Substitutions in a minibinder against a bacterial thioesterase

The target was a bacterial thioesterase: MFDDAAYHMLYSVFGWTGSSDNENRIAWADVQHTIDYKAEVSAGDILEIEAKLTKIGNKSITIYYEMKNIGNNEVAATLQVISVLFDLQTRESVVISEDLKDLASKHFR

The starting binder was: MIVIRIDGMPLRIVAFAEREKDDDDDDEFVFYLRARAEANKPVDRETMMRIFFRVQEINQAMLDEILEEAAQ

Predicted structure:
């Protein structure tokens, strides 16, 4: 069993609850976070954070975040997150279906 | 527009799902979240980490909604 806190916190943000006894509930679980700190940020600077899906694996996705100081166009920090699709009942990883890929493209095209 | 606060600094989500064209054919599934924060004090490593995880939480919730939509 992986940690716990990441996915229960995330799915409560938009009103989704795990309180009901649901069959076949599938959720994302974060398995790795990697942060690089590259440059300082001063008072008055404006940061822009962008998220980009960089890889779709068989059971996982990789999302890359970049924090950029837009005044000087310098990268202040980066974050890479690897998340696994997971069946909460069986507690096993799940293959990302073509239907799910198609639906995601509808939201990100 | 979503606005949240991190140590008193407002973080504004300014775009969701904005397309970015790539030259390769292997990233037709591109999603984009763009957020902005105006620093009212120097931003240390811990605050950078909190900003990242806050943005990641929002992005994860979008992924969870896509999962729910696929299950219907």
């Amino acid at each position: 069993m992986f940690d716990d806190a990441a996915y229960h916190m995330l799915y409560s943000v938009f009103g989704w609850t795990g309180s009901s006894d649901n069959e076949n509930r599938i959720a994302w679980a974060d398995v790795q976070h990697t942060i690089d700190y590259k440059a300082e940020v001063s008072a008055g600077d404006i940061l822009e954070i962008e998220a980009k899906l960089t890889k779709i694996g068989n059971k996982s996705i990789t999302i890359y975040y970049e924090m950029k100081n837009i005044g000087n166009n310098e990268v202040a920090a980066t974050l890479q997150v690897i998340s696994v699709l997971f069946d909460l009942q069986t507690r096993e990883s799940v293959v990302i279906s073509e239907d799910l890929k198609d639906l995601a493209s509808k939201h990100f095209r | 527009m979503i606005v949240i606060r991190i140590d008193g600094m407002p973080l504004r989500i300014v775009a969701f799902a904005e397309r970015e064209k790539d030259d390769d054919d292997d990233d037709e599934f591109v999603f984009y979240l763009r957020a902005r924060a105006e620093a009212n004090k120097p931003v240390d490593r811990e605050t950078m980490m909190r900003i990242f995880f806050r943005v990641q939480e929002i992005n994860q919730a979008m992924l969870d909604e896509i999962l729910e939509e696929a299950a219907q």

All structures were modelled, and every effect on binding comes from a computed assessment of the interface, not from an experiment.

The first design put Ala37Met + Pro42Ile + Glu68Tyr into the binder and scored level with the start, which remained the working design. Binder position 37, in the fourth strand, kept its backbone hydrogen bond to target Leu47, but methionine added no steady side-chain contact. Loop position 42 and helix position 68 only grazed the target before and after, so the new side chains apparently found little to cover.

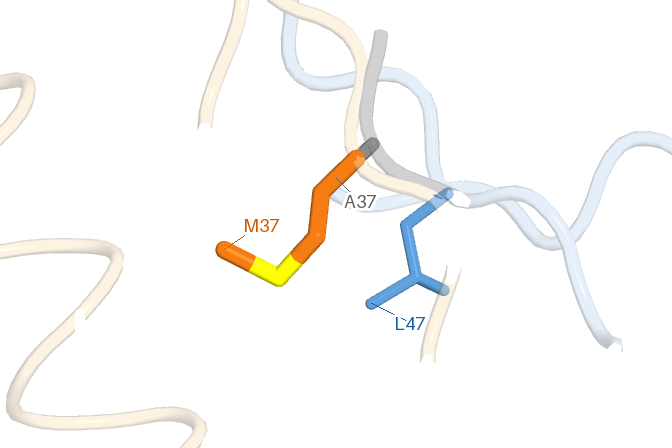
Ala37Met beside target Leu47, with the old side chain in gray, the new one in orange and the target residue in blue. Throughout, dashed lines are the polar contacts of just the one model drawn; only those that persist from model to model count as bonds in the text.

Phe52Tyr + Asp64Glu scored below the working design and was dropped. Phe52, in the binder's helix, lay in a largely hydrophobic patch formed by target Ile35, Ile49, Tyr65, Met67, Ala77, Thr78 and Leu79. Tyrosine hydrogen-bonded to the backbone there but lost target Ile35. Binder Glu64 gained a hydrogen bond to the backbone of target Trp28, while binder Glu69 lost its hold on target Leu103 and His107. Burying a hydroxyl may have cost more than its hydrogen bonds repaid, though the two substitutions cannot be separated.

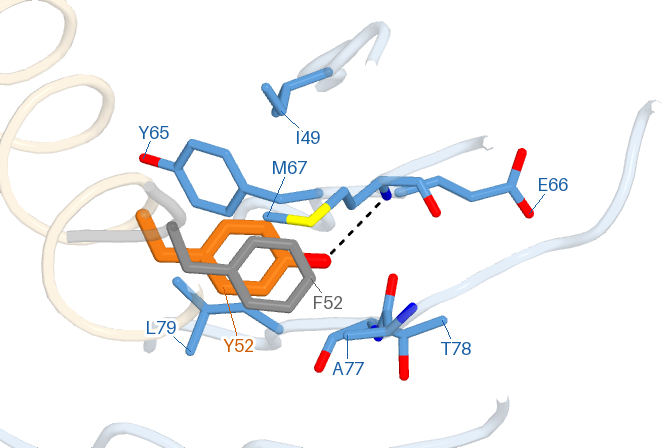
Phe52Tyr among target Ile49, Tyr65, Met67, Ala77, Thr78 and Leu79.

Arg45Leu, on its own, scored below the working design and was not kept. Both side chains rested against target Tyr37 from the beginning of the binder's helix, so the contacts do not explain the loss. Arginine's flat, charged tip may suit an aromatic neighbour better than a branched aliphatic group does.

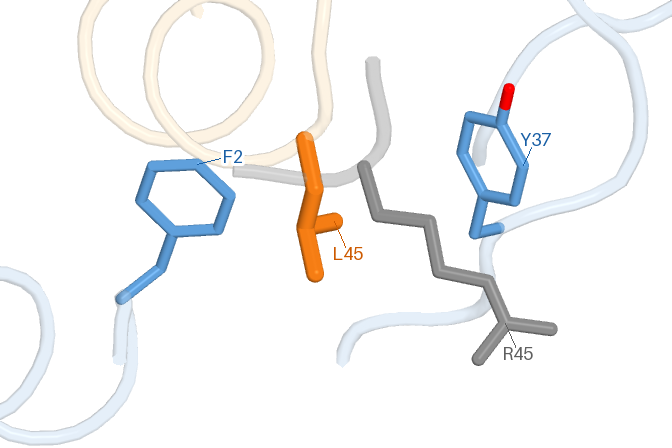
Arg45Leu with target Phe2 and Tyr37.

With Glu20Tyr + Phe52Leu + Gln60Val the score was about the same, and the working design stood. Binder position 20 gave up its salt bridge to target Lys52. The smaller leucine at binder position 52 still reached target Ile35, Met67, Ala77 and Leu79, but not the rest of the patch. Meanwhile binder Val60 settled against target Trp28, and binder Phe31 formed a backbone hydrogen bond with target Leu53. Gains and losses may have cancelled.

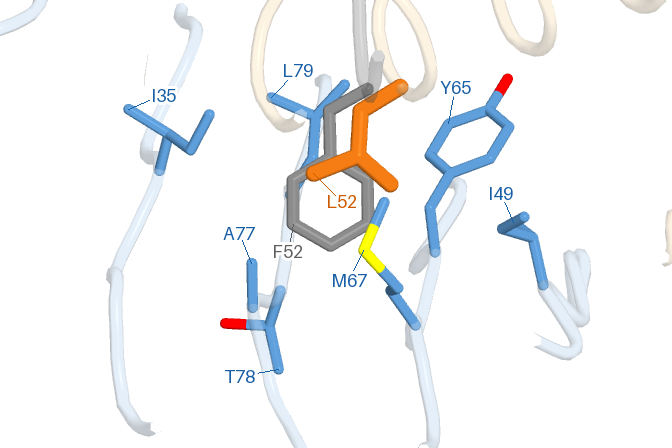
Phe52Leu among target Ile35, Ile49, Tyr65, Met67, Ala77 and Leu79.

Glu57Gln made no appreciable difference and was set aside. The glutamate, on the binder's helix, had only brushed target Leu10, and glutamine made no lasting contact, so the charge there seems to have mattered little.

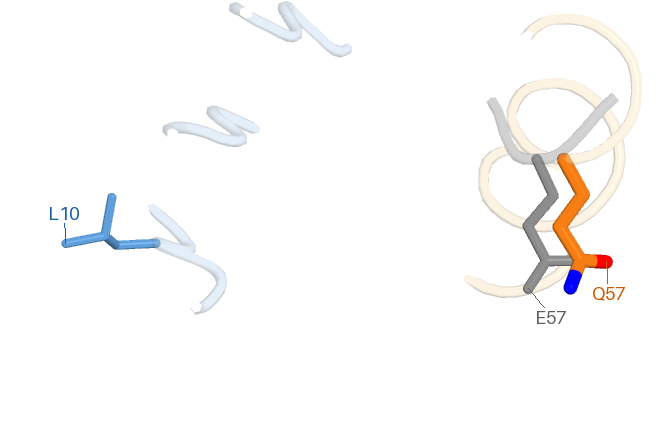
Glu57Gln with target Leu10.

Glu38Arg + Asn40Ser tied with the working design, which was retained. Binder strand position 38 lay against target Ile46 whichever charge it carried, suggesting that the contact used the aliphatic stem common to glutamate and arginine. In the following loop, serine skimmed target Ala43 much as asparagine had.

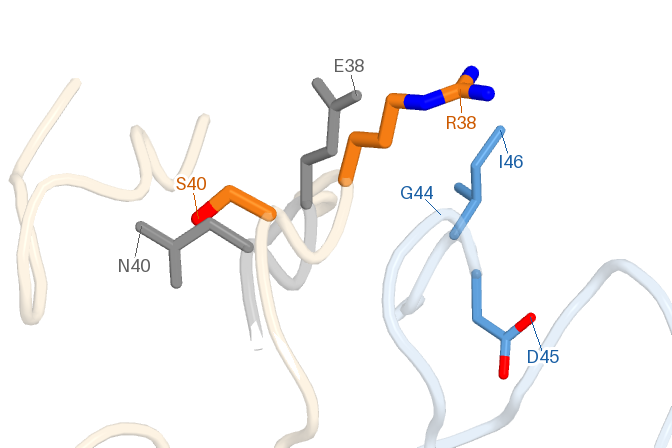
Glu38Arg and Asn40Ser with target Gly44, Asp45 and Ile46.

Next came Lys41Arg + Phe53Leu + Glu69Arg, which scored on a par with the working design and was not adopted. Binder position 41 stayed at the fringe of target Ser42 and Ala43, and position 53 lost a faint contact with target His33. Near the end of the binder's helix, Glu69 had leaned on target Leu103 and hydrogen-bonded to His107. Arginine did neither, which suggests that those interactions contributed little.

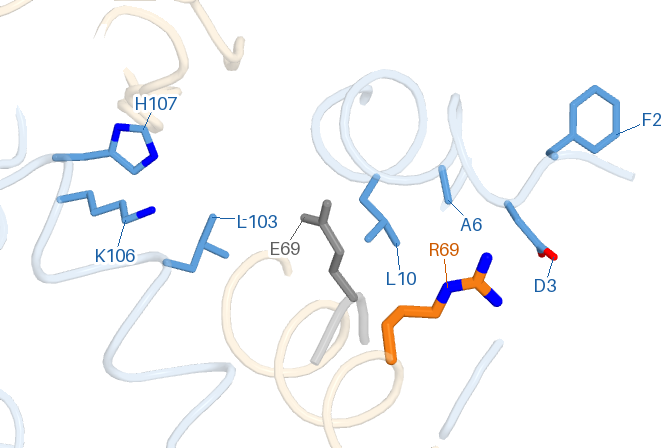
Glu69Arg with target residues including Leu103, Lys106 and His107.

Gln56His scored above the working design and replaced it. Glutamine, midway along the binder's helix, had hydrogen-bonded to target Asp30 and touched Tyr65. Histidine hydrogen-bonded to both and fitted its ring against target Asp30, Tyr65 and Val81. A rigid ring that can donate and accept hydrogen bonds plausibly suits this partly polar, partly hydrophobic spot. The gain came even though binder Leu63 lost contact with target Trp28 and Ile61, and binder Glu69 lost its hydrogen bond to target His107.

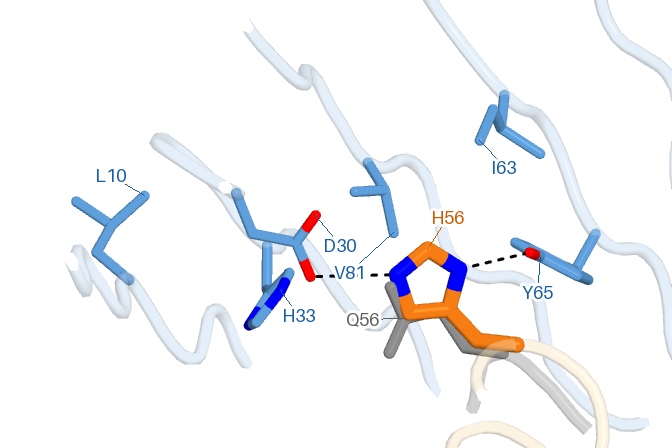
Gln56His among target Asp30, His33, Ile63, Tyr65 and Val81.

Added to His56, Asp22Ile + Ala37Phe + Asp64Gln scored above the working design, and all three were carried forward. Binder Phe37 kept the backbone pairing with target Leu47 and laid its ring against that residue and target Met67. At binder position 64, where aspartate had scarcely reached target Trp28, the longer, neutral glutamine hydrogen-bonded to the backbone of target Ile26 and rested on Ala27. Binder loop position 22 had no steady target contact in either form. The contacts point to positions 37 and 64, but this design alone could not divide the credit.

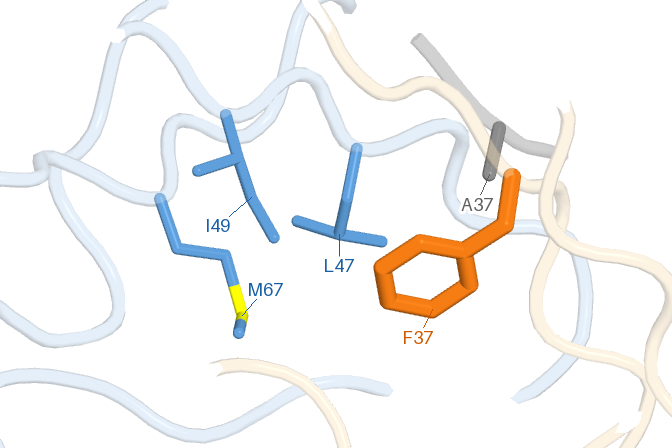
Ala37Phe with target Leu47, Ile49 and Met67.

Glu28Pro + Phe37Leu + Phe53Leu left the score essentially unchanged and was not taken up. The binder shifted on the target, and its loop position 28 lost a salt bridge to target Lys106. Binder Leu37 met target Ala43 instead of pairing with Leu47, and the backbone bond from binder Ala35 to target Ile49 also went. Binder Phe53 had by now nestled against target His33, Ile35 and Leu79, whereas leucine only grazed His33. Binder Arg45 gained a backbone hydrogen bond to target Tyr37, but the contacts do not really explain why so much loss was tolerated.

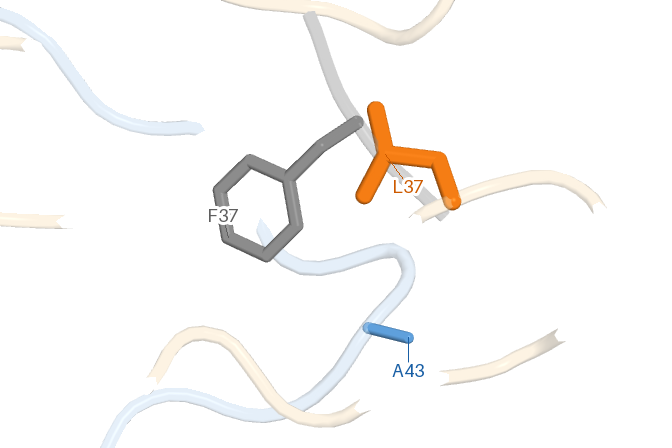
Phe37Leu with target Ala43, the old binder superimposed on the new pose.

The pair Ala17Ser + Val43Leu scored above the working design and took its place. Both lie in binder loops. Ser17 came just within reach of target His107, while Leu43 kept valine's backbone hydrogen bond and side-chain contact with target Val41. Elsewhere, binder Tyr32 picked up target Lys52 and binder Phe37 picked up target Ile49. The benefit may have come from better seating of the binder's strand, since the local changes were small, and neither substitution can be singled out.

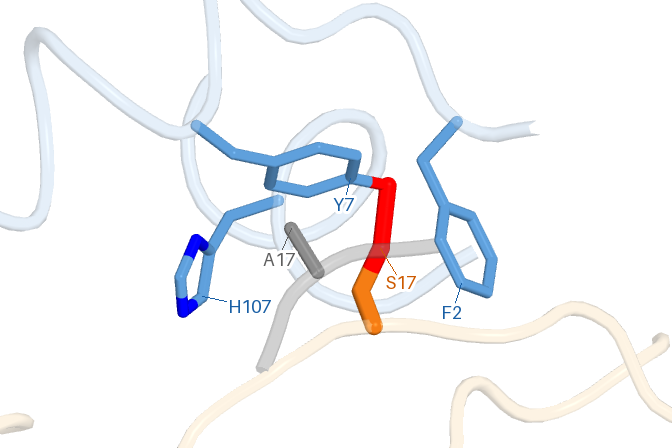
Ala17Ser with target Phe2, Tyr7 and His107, the old binder superimposed on the new pose.

Leu33Phe + Phe52His scored below the working design and was discarded. Binder Phe33 preserved the backbone pairing with target Ala51 and added side-chain contact with it. Binder His52 stayed in the hydrophobic patch, exchanging target Ile49 for Ile35 and hydrogen-bonding to the backbone of Ala77. As with tyrosine, a polar group at this position accompanied a poorer result despite new hydrogen bonding. That fits a penalty for stripping water from it, although Phe33 could also have been responsible.

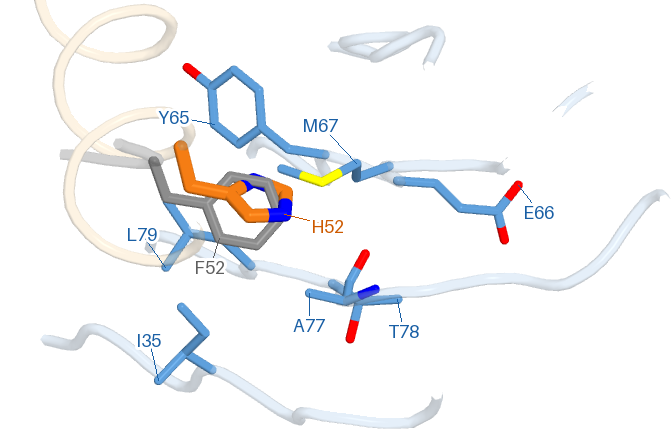
Phe52His among target Ile35, Tyr65, Met67, Ala77, Thr78 and Leu79.

Phe52Leu alone matched the working design, so phenylalanine stayed. Leucine lost target Tyr65, gained Ile35 and held the rest of the patch. Nearby, binder Met48 traded target Val41 for Ala76 and Ala77, and binder Phe37 reached target Met67. The patch therefore seemed not to require an aromatic ring, and a smaller nonpolar side chain served about as well.

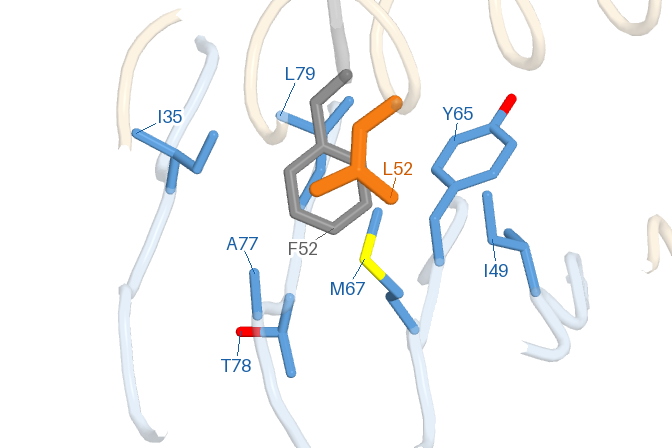
Phe52Leu with target Ile35, Ile49, Tyr65, Met67, Ala77, Thr78 and Leu79.

For Arg5Thr + Asn59Ala the score was neither clearly above nor below the working design, which was kept. Position 5, in the binder's first strand, had no steady target contact either way. In the helix, alanine replaced the hydrogen bond from Asn59 to target Tyr65 with a nonpolar contact, and binder Gln60 and Gln64 gained contacts with target Trp28. The asparagine's bond looked dispensable, perhaps because binder His56 also bonded to that tyrosine.

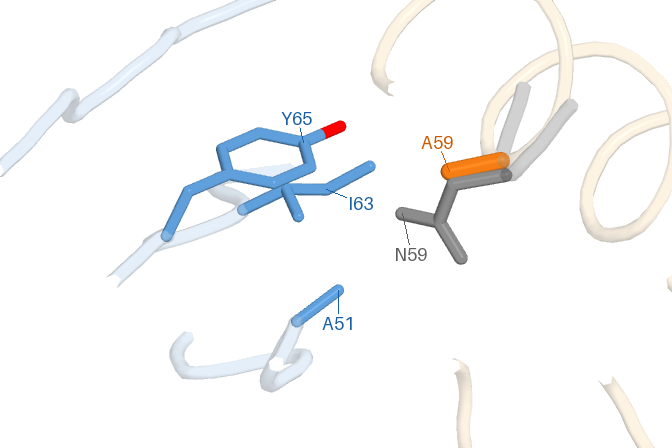
Asn59Ala with target Ala51, Ile63 and Tyr65.

Lys41Arg by itself scored even with the working design and was left out. Either basic side chain in this binder loop made only glancing contact around target Ser42 and Ala43, as expected of a peripheral position.

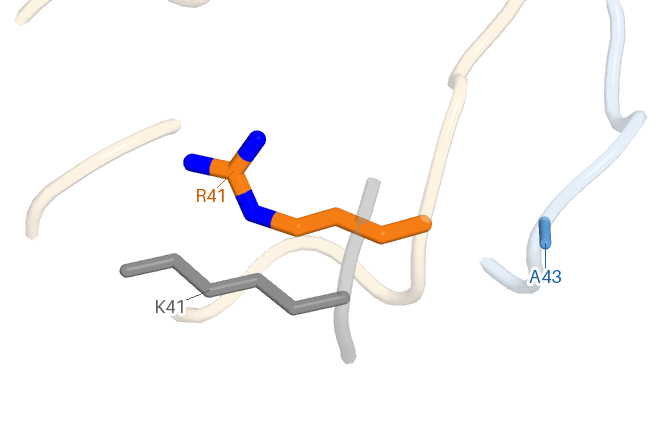
Lys41Arg beside target Ala43.

Gln64Asp, a return to the starting residue, scored below the working design, and glutamine was retained. Aspartate lost the hydrogen bond to the backbone of target Ile26 and only brushed Phe14, Ala27 and Trp28. Binder Leu63 also lost its backbone hydrogen bond to target Trp28. This single change showed that Gln64 contributed in its own right, probably because it has both the reach and an amide able to donate a hydrogen bond. The glutamate tried earlier had the reach but no such donor.

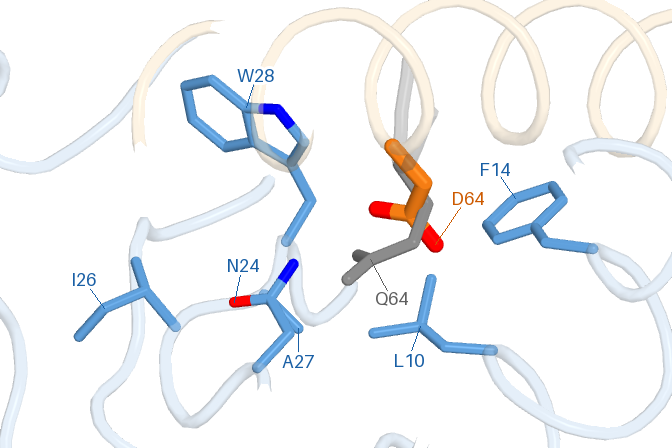
Gln64Asp with target Phe14, Asn24, Ile26, Ala27 and Trp28.

The best design overall carried Ala17Ser + Asp22Ile + Ala37Phe + Val43Leu + Gln56His + Asp64Gln. It scored far above the start, and its interface was predicted with confidence.

Its sequence was: MIVIRIDGMPLRIVAFSEREKIDDDDDEFVFYLRARFEANKPLDRETMMRIFFRVHEINQAMLQEILEEAAQ

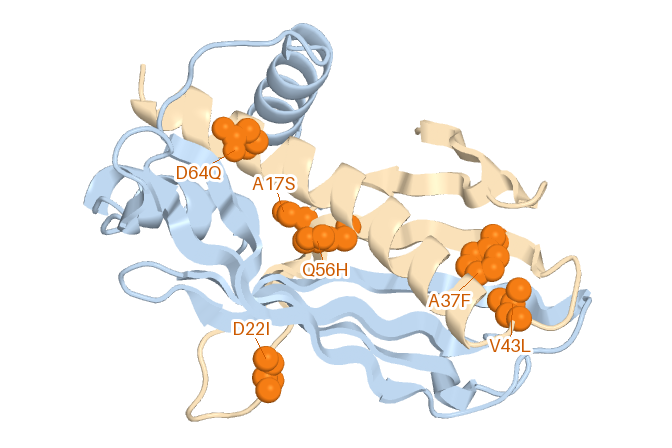
The whole final complex, with the target in pale blue, the binder in pale orange and the side chains that differ from the start as orange spheres.

Against this target, the predictions favor a binder that lays a strand along target residues 44 to 51 and a long helix over the adjoining surface. Binder positions 32, 33, 35, 37 and 39 pair through the backbone, as does loop position 43 with target Val41, while binder Arg34 and Arg36 meet the acidic pair of target Glu48 and Glu50. Phenylalanine at binder position 37 and leucine at 43 suit their nonpolar surroundings, although neither was tested alone.

On the binder's helix, the best-supported preferences are arginine at 45 against target Tyr37, histidine at 56 between target Asp30 and Tyr65, and glutamine at 64 reaching the backbone of target Ile26. Binder position 52 favors a nonpolar side chain, phenylalanine or leucine, and binder Met48, Phe53, Val55, Leu63, Ile66 and Leu67 extend the modelled hydrophobic face. The changes tried at binder positions 38, 40, 41, 42, 57, 68 and 69 made little difference to predicted binding. The predictions argue against leucine at 45, aspartate at 64 and, less certainly, a polar ring at 52, even when it finds a hydrogen bond.